# Mutating a minibinder against SsrA-binding protein

The target, SsrA-binding protein: MRRVYTNRRAHHEYELLERFEAGISLTGSEVKSVRAGGVDFRDAFARINGSDVDLEGLYIPVYKEATYNNHEPRRKRRLLLHREEIEKLRRGLEQKGLTLVPTRLYQKGRYFKVELALARGKKLHDKRRADAERTVARELREL

The starting binder, our reference: SEEEKEEIYDELLEELLEAYSAIREEMYRKLKEAGASEEEIEEFDKELYDFFMEMQEMLLDLFLN

Co-folded model of the target and the binder:
Amino acid sequence: MRRVYTNRRAHHEYELLERFEAGISLTGSEVKSVRAGGVDFRDAFARINGSDVDLEGLYIPVYKEATYNNHEPRRKRRLLLHREEIEKLRRGLEQKGLTLVPTRLYQKGRYFKVELALARGKKLHDKRRADAERTVARELREL
Amino acid sequence: SEEEKEEIYDELLEELLEAYSAIREEMYRKLKEAGASEEEIEEFDKELYDFFMEMQEMLLDLFLN
Repeated sequence: MRRVYTNRRAHHEYELLERFEAGISLTGSEVKSVRAGGVDFRDAFARINGSDVDLEGLYIPVYKEATYNNHEPRRKRRLLLHREEIEKLRRGLEQKGLTLVPTRLYQKGRYFKVELALARGKKLHDKRRADAERTVARELREL
Repeated sequence: SEEEKEEIYDELLEELLEAYSAIREEMYRKLKEAGASEEEIEEFDKELYDFFMEMQEMLLDLFLN
């Protein structure tokens, strides 16, 4: 059975906008580790670097510690997208407050794929609104 | 051995990714210089993408399955 990893925290931390499907190239030890489980999205984000897109901070645990030919768990990984999609992402990321986050990792046929989303930070935005709402509610109660 | 196959896979994958990035950049530059439309560039980009995805699949099949 093939695993699907879902970044559940992304839905809580961000307003998720447009989504994109990217290829991801994994080392042999990473392929084995992904099939075994334990991928963690907590610190992961994607960045455009020139004409390429890189996934940073994705945690793929080492496969059986102390094995030969292992990977750095949080190494930067190249994402594969069509040029048209990269340009759309470039335009979207020019907007202030937007970031690009991974939302899923899975195998589609023989390819490994990452779903990406343009995302707006919910915590800062929601905190300001929530603080304002609490302030207004407090003032109204005192009348 | 499985260890040797995995090491070869990792080396070839790295080389494939570097080649893909370099070829894509050069192809884009040459097509722009030749006056290709954005539509023509996207068509070549899709073909190049498909080729490199197939090459990655081949590496997985040969060395990790």

All structures and outcomes here are computed predictions, not laboratory measurements.

## Leu10 and Phe60

Problem: With leucine in place of the binder's Asp10 and phenylalanine in place of Leu60, do we lose affinity?

Solution: Yes, predicted affinity falls sharply, so the reference stays. Asp10 hydrogen-bonds to the backbone of target Gly28, which leucine's side chain cannot do. The variant cannot be placed reliably, however, leaving the cause uncertain.

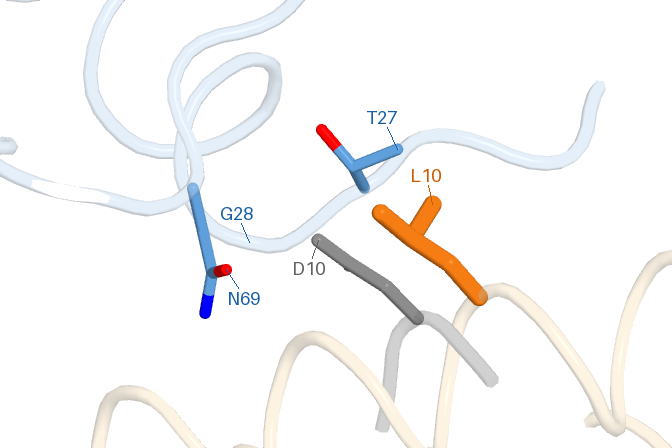
Leucine (orange) in place of Asp10 (gray), with target Thr27, Gly28 and Asn69 (blue). Dashes in these pictures mark polar contacts in a single prediction; the text follows the consensus of the predictions, so the two can differ.

## Glu60, His61 and Met64

Problem: Could you tell me whether glutamate in place of Leu60, histidine in place of Asp61 and methionine in place of Leu64 improve affinity?

Solution: No, predicted affinity is steady, and the mutations are not kept. Position 61 loses its salt bridge to target Arg110 and position 64 leaves target Val31, suggesting neither contact is essential.

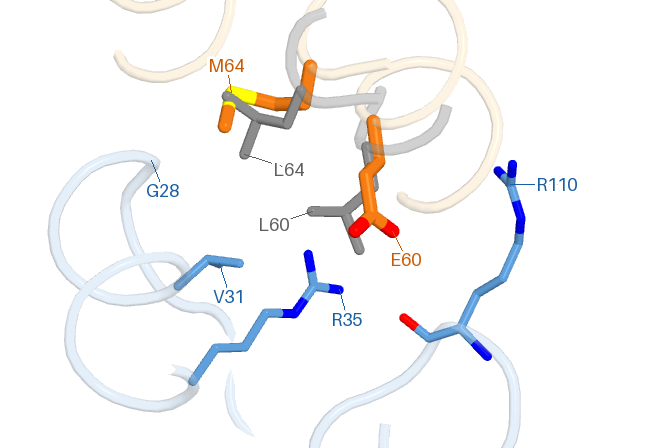
Methionine and glutamate in place of Leu64 and Leu60, with target Val31 and Arg110.

## His10, Tyr46 and Tyr64

Problem: What do histidine in place of Asp10 and tyrosines in place of Lys46 and Leu64 do to binding?

Solution: They weaken predicted binding. Tyr46 gains a hydrogen bond to target Glu84, but apparently this cannot offset losing position 10's bond to target Gly28 and binder Glu6's salt bridge to target Lys32.

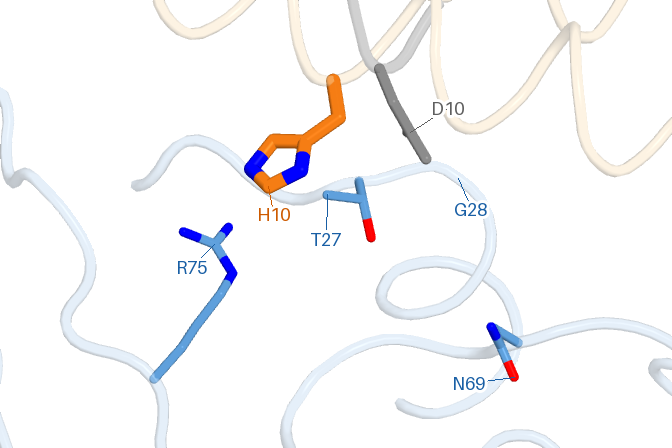
Histidine in place of Asp10, with target Thr27 and Gly28.

## Tyr13, Leu20 and Thr42

Problem: What's the verdict on tyrosine in place of Leu13, leucine in place of Tyr20 and threonine in place of Glu42?

Solution: Unfavourable, with weaker modelled binding. Tyr13 adds hydrogen bonds to target Ser25 and Arg75, but the smaller Leu20 hardly reaches target Leu80, and binder Arg24 loses target Ser51 and Asp52.

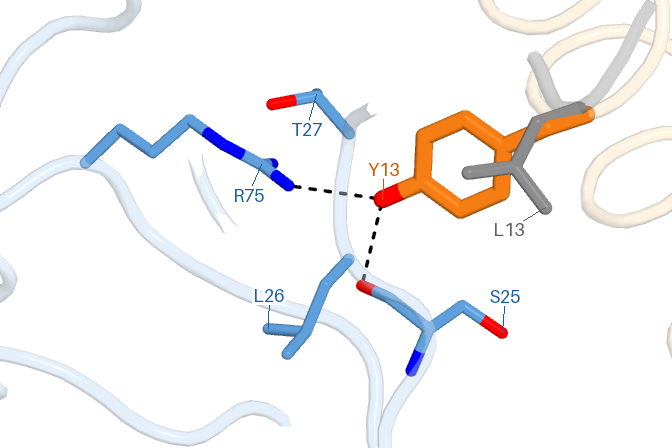
Tyrosine in place of Leu13, with target Ser25 and Arg75.

## Met17 and Leu28

Problem: With methionine in place of Leu17 and leucine in place of Tyr28, does the binder hold on differently?

Solution: Yes, its predicted hold loosens. Met17 adds contact with target Leu80, but Leu28 lacks the hydroxyl that bonds to target Arg83, possibly the greater loss.

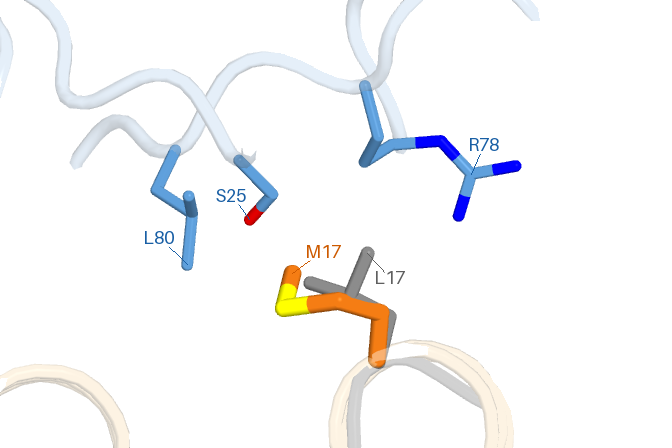
Methionine in place of Leu17, with target Ser25 and Leu80.

## Ile13, Gln54 and Asn64

Problem: With isoleucine in place of Leu13, glutamine in place of Glu54 and asparagine in place of Leu64, do we lose affinity?

Solution: Yes, computed affinity falls. Ile13 only grazes target Ser25, and polar Asn64 abandons target Gly28 and Val31. Position 54 stays marginal, so lost packing seems the likelier cause.

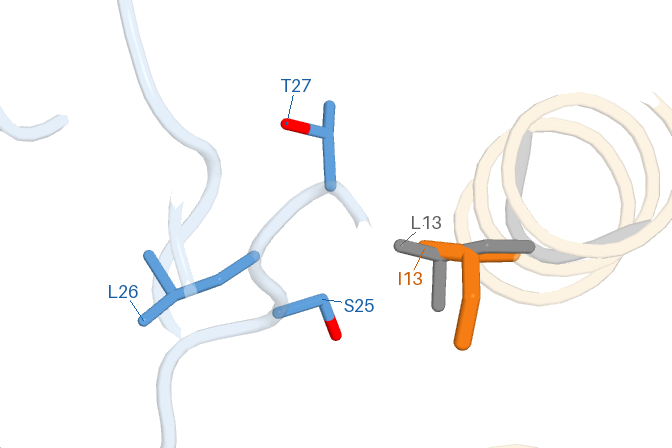
Isoleucine in place of Leu13, with target Ser25, Leu26 and Thr27.

## Gly9, Ile17 and Tyr42

Problem: Do glycine in place of Tyr9, isoleucine in place of Leu17 and tyrosine in place of Glu42 improve affinity?

Solution: No, predicted affinity drops steeply. Ile17 and Tyr42 retain packing, but glycine gives up all of Tyr9's contacts with target Leu26, Thr27 and Gly28, and may also loosen the first helix.

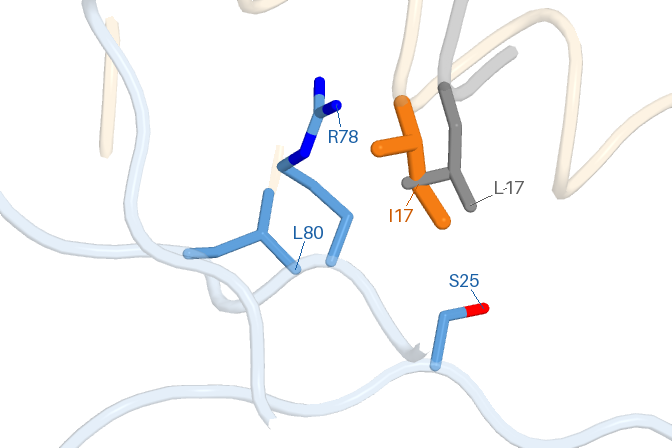
Isoleucine in place of Leu17, with target Ser25 and Arg78.

## Arg6, Arg28 and Asn64

Problem: What do arginines in place of Glu6 and Tyr28, plus asparagine in place of Leu64, do to binding?

Solution: They greatly weaken predicted binding. Position 6 loses its salt bridge to target Lys32, while Arg28 trades a hydrogen bond for positive charge beside target Arg83. These basic patches probably repel arginine.

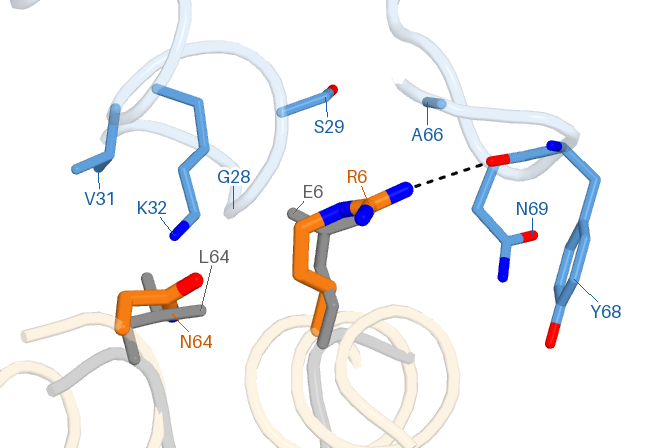
Arginine and asparagine in place of Glu6 and Leu64, with target Gly28 and Lys32.

## Pro41 and Gln49

Problem: What's the verdict on proline in place of Ile41 and glutamine in place of Tyr49?

Solution: Unfavourable, with far weaker predicted binding and no dependable bound arrangement. In the reference, Ile41 meets target Arg83 and Tyr49 covers target Leu80, Leu81 and His82. Proline may disrupt the second helix, and glutamine lacks tyrosine's broad ring.

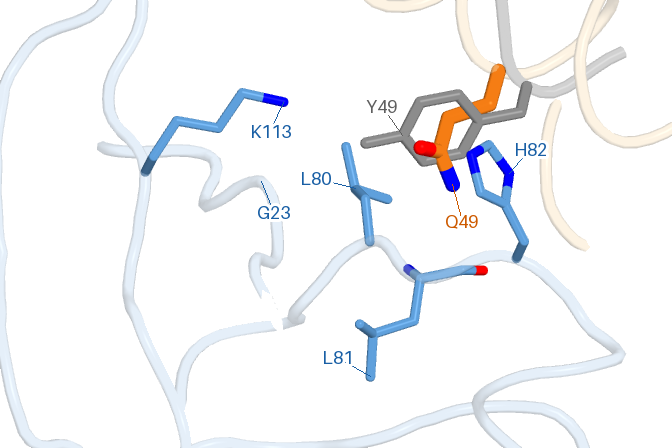
Glutamine in place of Tyr49, with target Leu80, Leu81 and His82.

## Ala24, Ser41 and Asp42

Problem: With alanine in place of Arg24, serine in place of Ile41 and aspartate in place of Glu42, does the binder's hold change?

Solution: Yes, it is predicted to slacken. Asp42 gains a salt bridge to target Arg83, but Ser41 no longer rests against that residue, and little Ala24 cannot reach target Ser51 or Asp52.

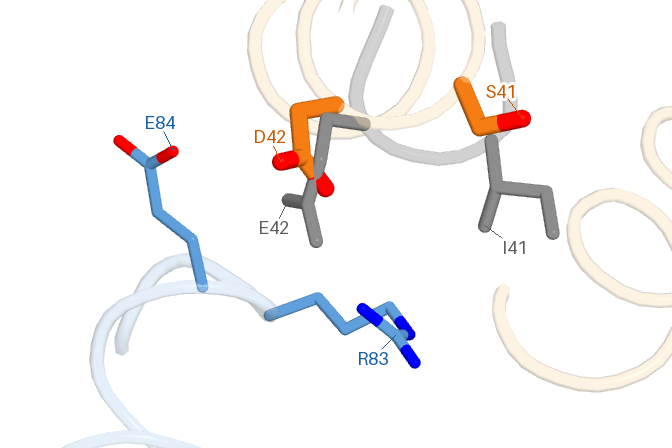
Aspartate and serine in place of Glu42 and Ile41, with target Arg83 and Glu84.

## Phe20 and Ile64

Problem: With phenylalanine in place of Tyr20 and isoleucine in place of Leu64, do we lose affinity?

Solution: No, we gain predicted affinity, and this variant becomes the reference. Phe20 keeps a ring against nonpolar target Leu80, while Ile64 keeps target Gly28 but not Val31. Binder Arg24 moves from target Ser51 and Asp52 to the Leu81 backbone, binder Tyr49 bonds to target Leu80's backbone, and binder Glu2 pairs with target Lys32. This resettling may explain the gain, but neither mutation can be credited alone.

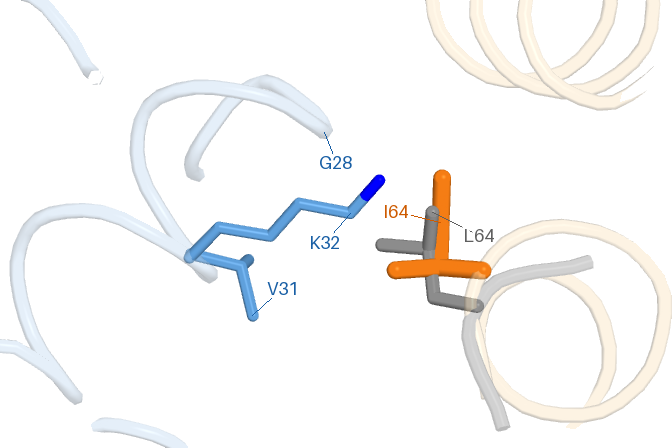
Isoleucine in place of Leu64, with target Gly28, Val31 and Lys32.

## Asn10, Arg46 and Asp57

Problem: Could you say whether asparagine in place of Asp10, arginine in place of Lys46 and aspartate in place of Glu57 improve affinity?

Solution: No, expected affinity is steady, and the reference stands. These similar side chains preserve, respectively, the hydrogen bond to target Gly28 and the salt bridges to target Glu84 and Arg110.

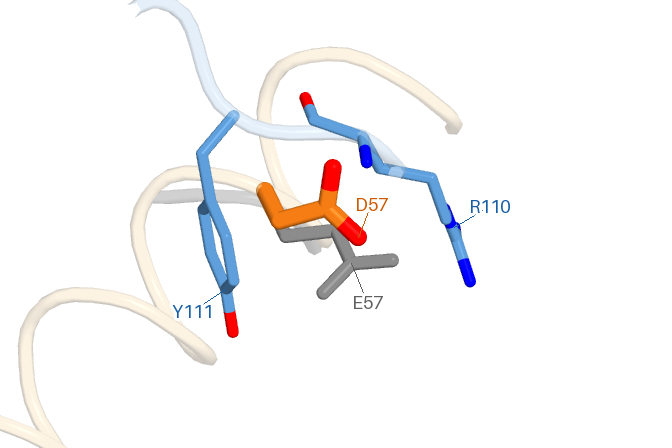
Aspartate in place of Glu57, with target Arg110 and Tyr111.

## Asn17, Val41 and Pro53

Problem: What do asparagine in place of Leu17, valine in place of Ile41 and proline in place of Met53 do to binding?

Solution: They severely weaken modelled binding. Val41 meets target Arg83, but Asn17 trades packing for a hydrogen bond to target Ser25. Pro53 loses target Leu80 and probably distorts its helix.

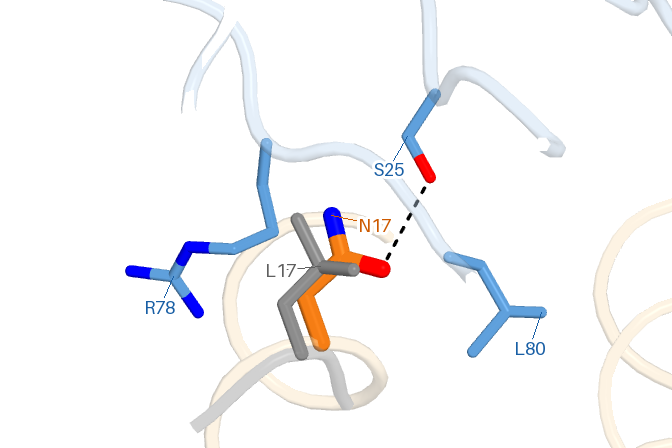
Asparagine in place of Leu17, with target Ser25 and Arg78.

## Val17 and Asn56

Problem: What's the verdict on valine in place of Leu17 and asparagine in place of Gln56?

Solution: Unfavourable, with weaker predicted binding. Both shorter side chains withdraw from target Ser25, one losing packing and the other a hydrogen bond. Reach seems to matter here.

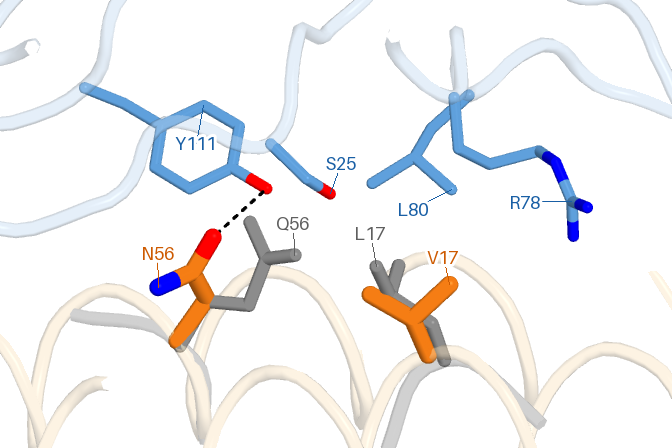
Valine and asparagine in place of Leu17 and Gln56, with target Ser25 and Arg78.

## Ile6, Gln24 and Leu52

Problem: With isoleucine in place of Glu6, glutamine in place of Arg24 and leucine in place of Phe52, does the binder hold on differently?

Solution: Yes, its predicted hold is far weaker. Uncharged Ile6 cannot pair with target Lys32, and Gln24 loses the bond to target Leu81. Leu52 still meets target Leu80, but binder Phe20 no longer does.

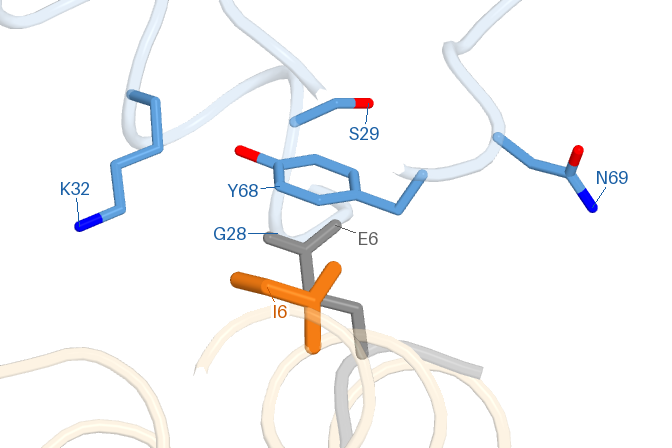
Isoleucine in place of Glu6, with target Lys32 and Tyr68.

## Trp2, Leu9 and Met54

Problem: With tryptophan in place of Glu2, leucine in place of Tyr9 and methionine in place of Glu54, do we lose affinity?

Solution: Yes, predicted affinity falls. Trp2 forfeits a salt bridge to target Lys32, and position 54 remains peripheral. Leu9, like glycine earlier, loses the target's Leu26 to Gly28 loop, suggesting hydrophobicity alone cannot replace tyrosine.

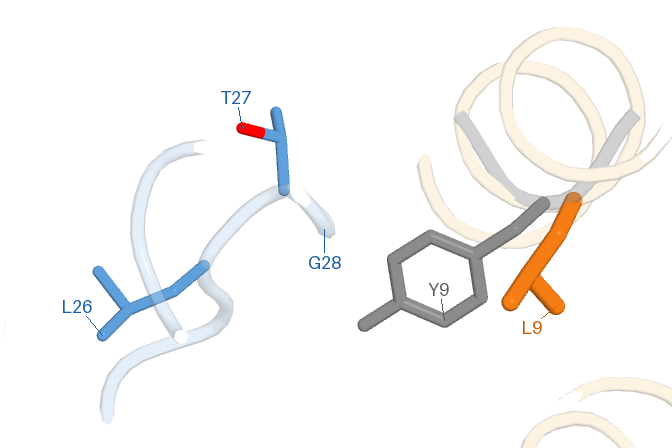
Leucine in place of Tyr9, with target Leu26, Thr27 and Gly28.

## Asn42, Ile60 and Asp65

Problem: Do asparagine in place of Glu42, isoleucine in place of Leu60 and aspartate in place of Asn65 improve affinity?

Solution: Yes, predicted affinity improves, and all three are kept. Asn42 removes a negative charge beside target Glu84 and hydrogen-bonds to target Arg83. Asp65 turns a hydrogen bond with target Arg35 into a salt bridge, while Ile60 leaves target Val31. Better charge matching is a plausible cause, though no mutation is tested alone.

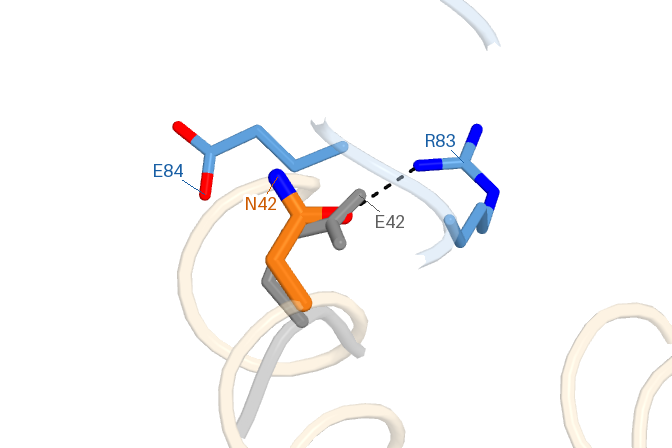
Asparagine in place of Glu42, with target Arg83 and Glu84.

## What this target wants

The best design carries Phe20, Asn42, Ile60, Ile64 and Asp65, and is predicted to bind far better than the start.

Its sequence: SEEEKEEIYDELLEELLEAFSAIREEMYRKLKEAGASEEEINEFDKELYDFFMEMQEMLIDLFID

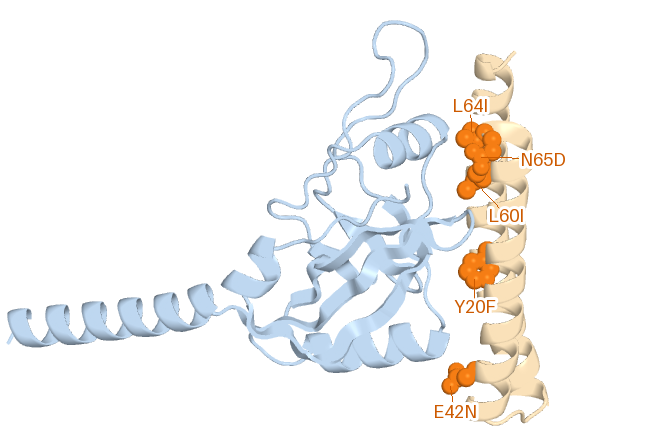
The final complex, with the target pale blue, the binder pale orange and mutated side chains as orange spheres.

The predictions favour two packed patches. Binder Phe20, Tyr49 and Met53 supply aromatic or long nonpolar side chains around target Leu80. Along the target's Ser25 to Gly28 loop, binder Tyr9, Leu13 and Leu17 provide packing, while Gln56 and aspartate or asparagine at position 10 provide hydrogen bonds.

Around these patches, they favour acidic residues at binder positions 6, 38, 57 and 65, facing target Lys32, Arg83, Arg110 and Arg35 respectively. Near target Glu84, they favour asparagine at 42 and a basic residue at 46, with binder Arg24, Tyr28 and Asp45 adding hydrogen bonds nearby.

Because the mutations come in groups, individual preferences remain inferences. Still, the predictions argue against proline or glycine within the helices, positive charge facing target Lys32 or Arg83, shorter side chains at target Ser25, and removing the rings at binder positions 9, 20, 28 and 49.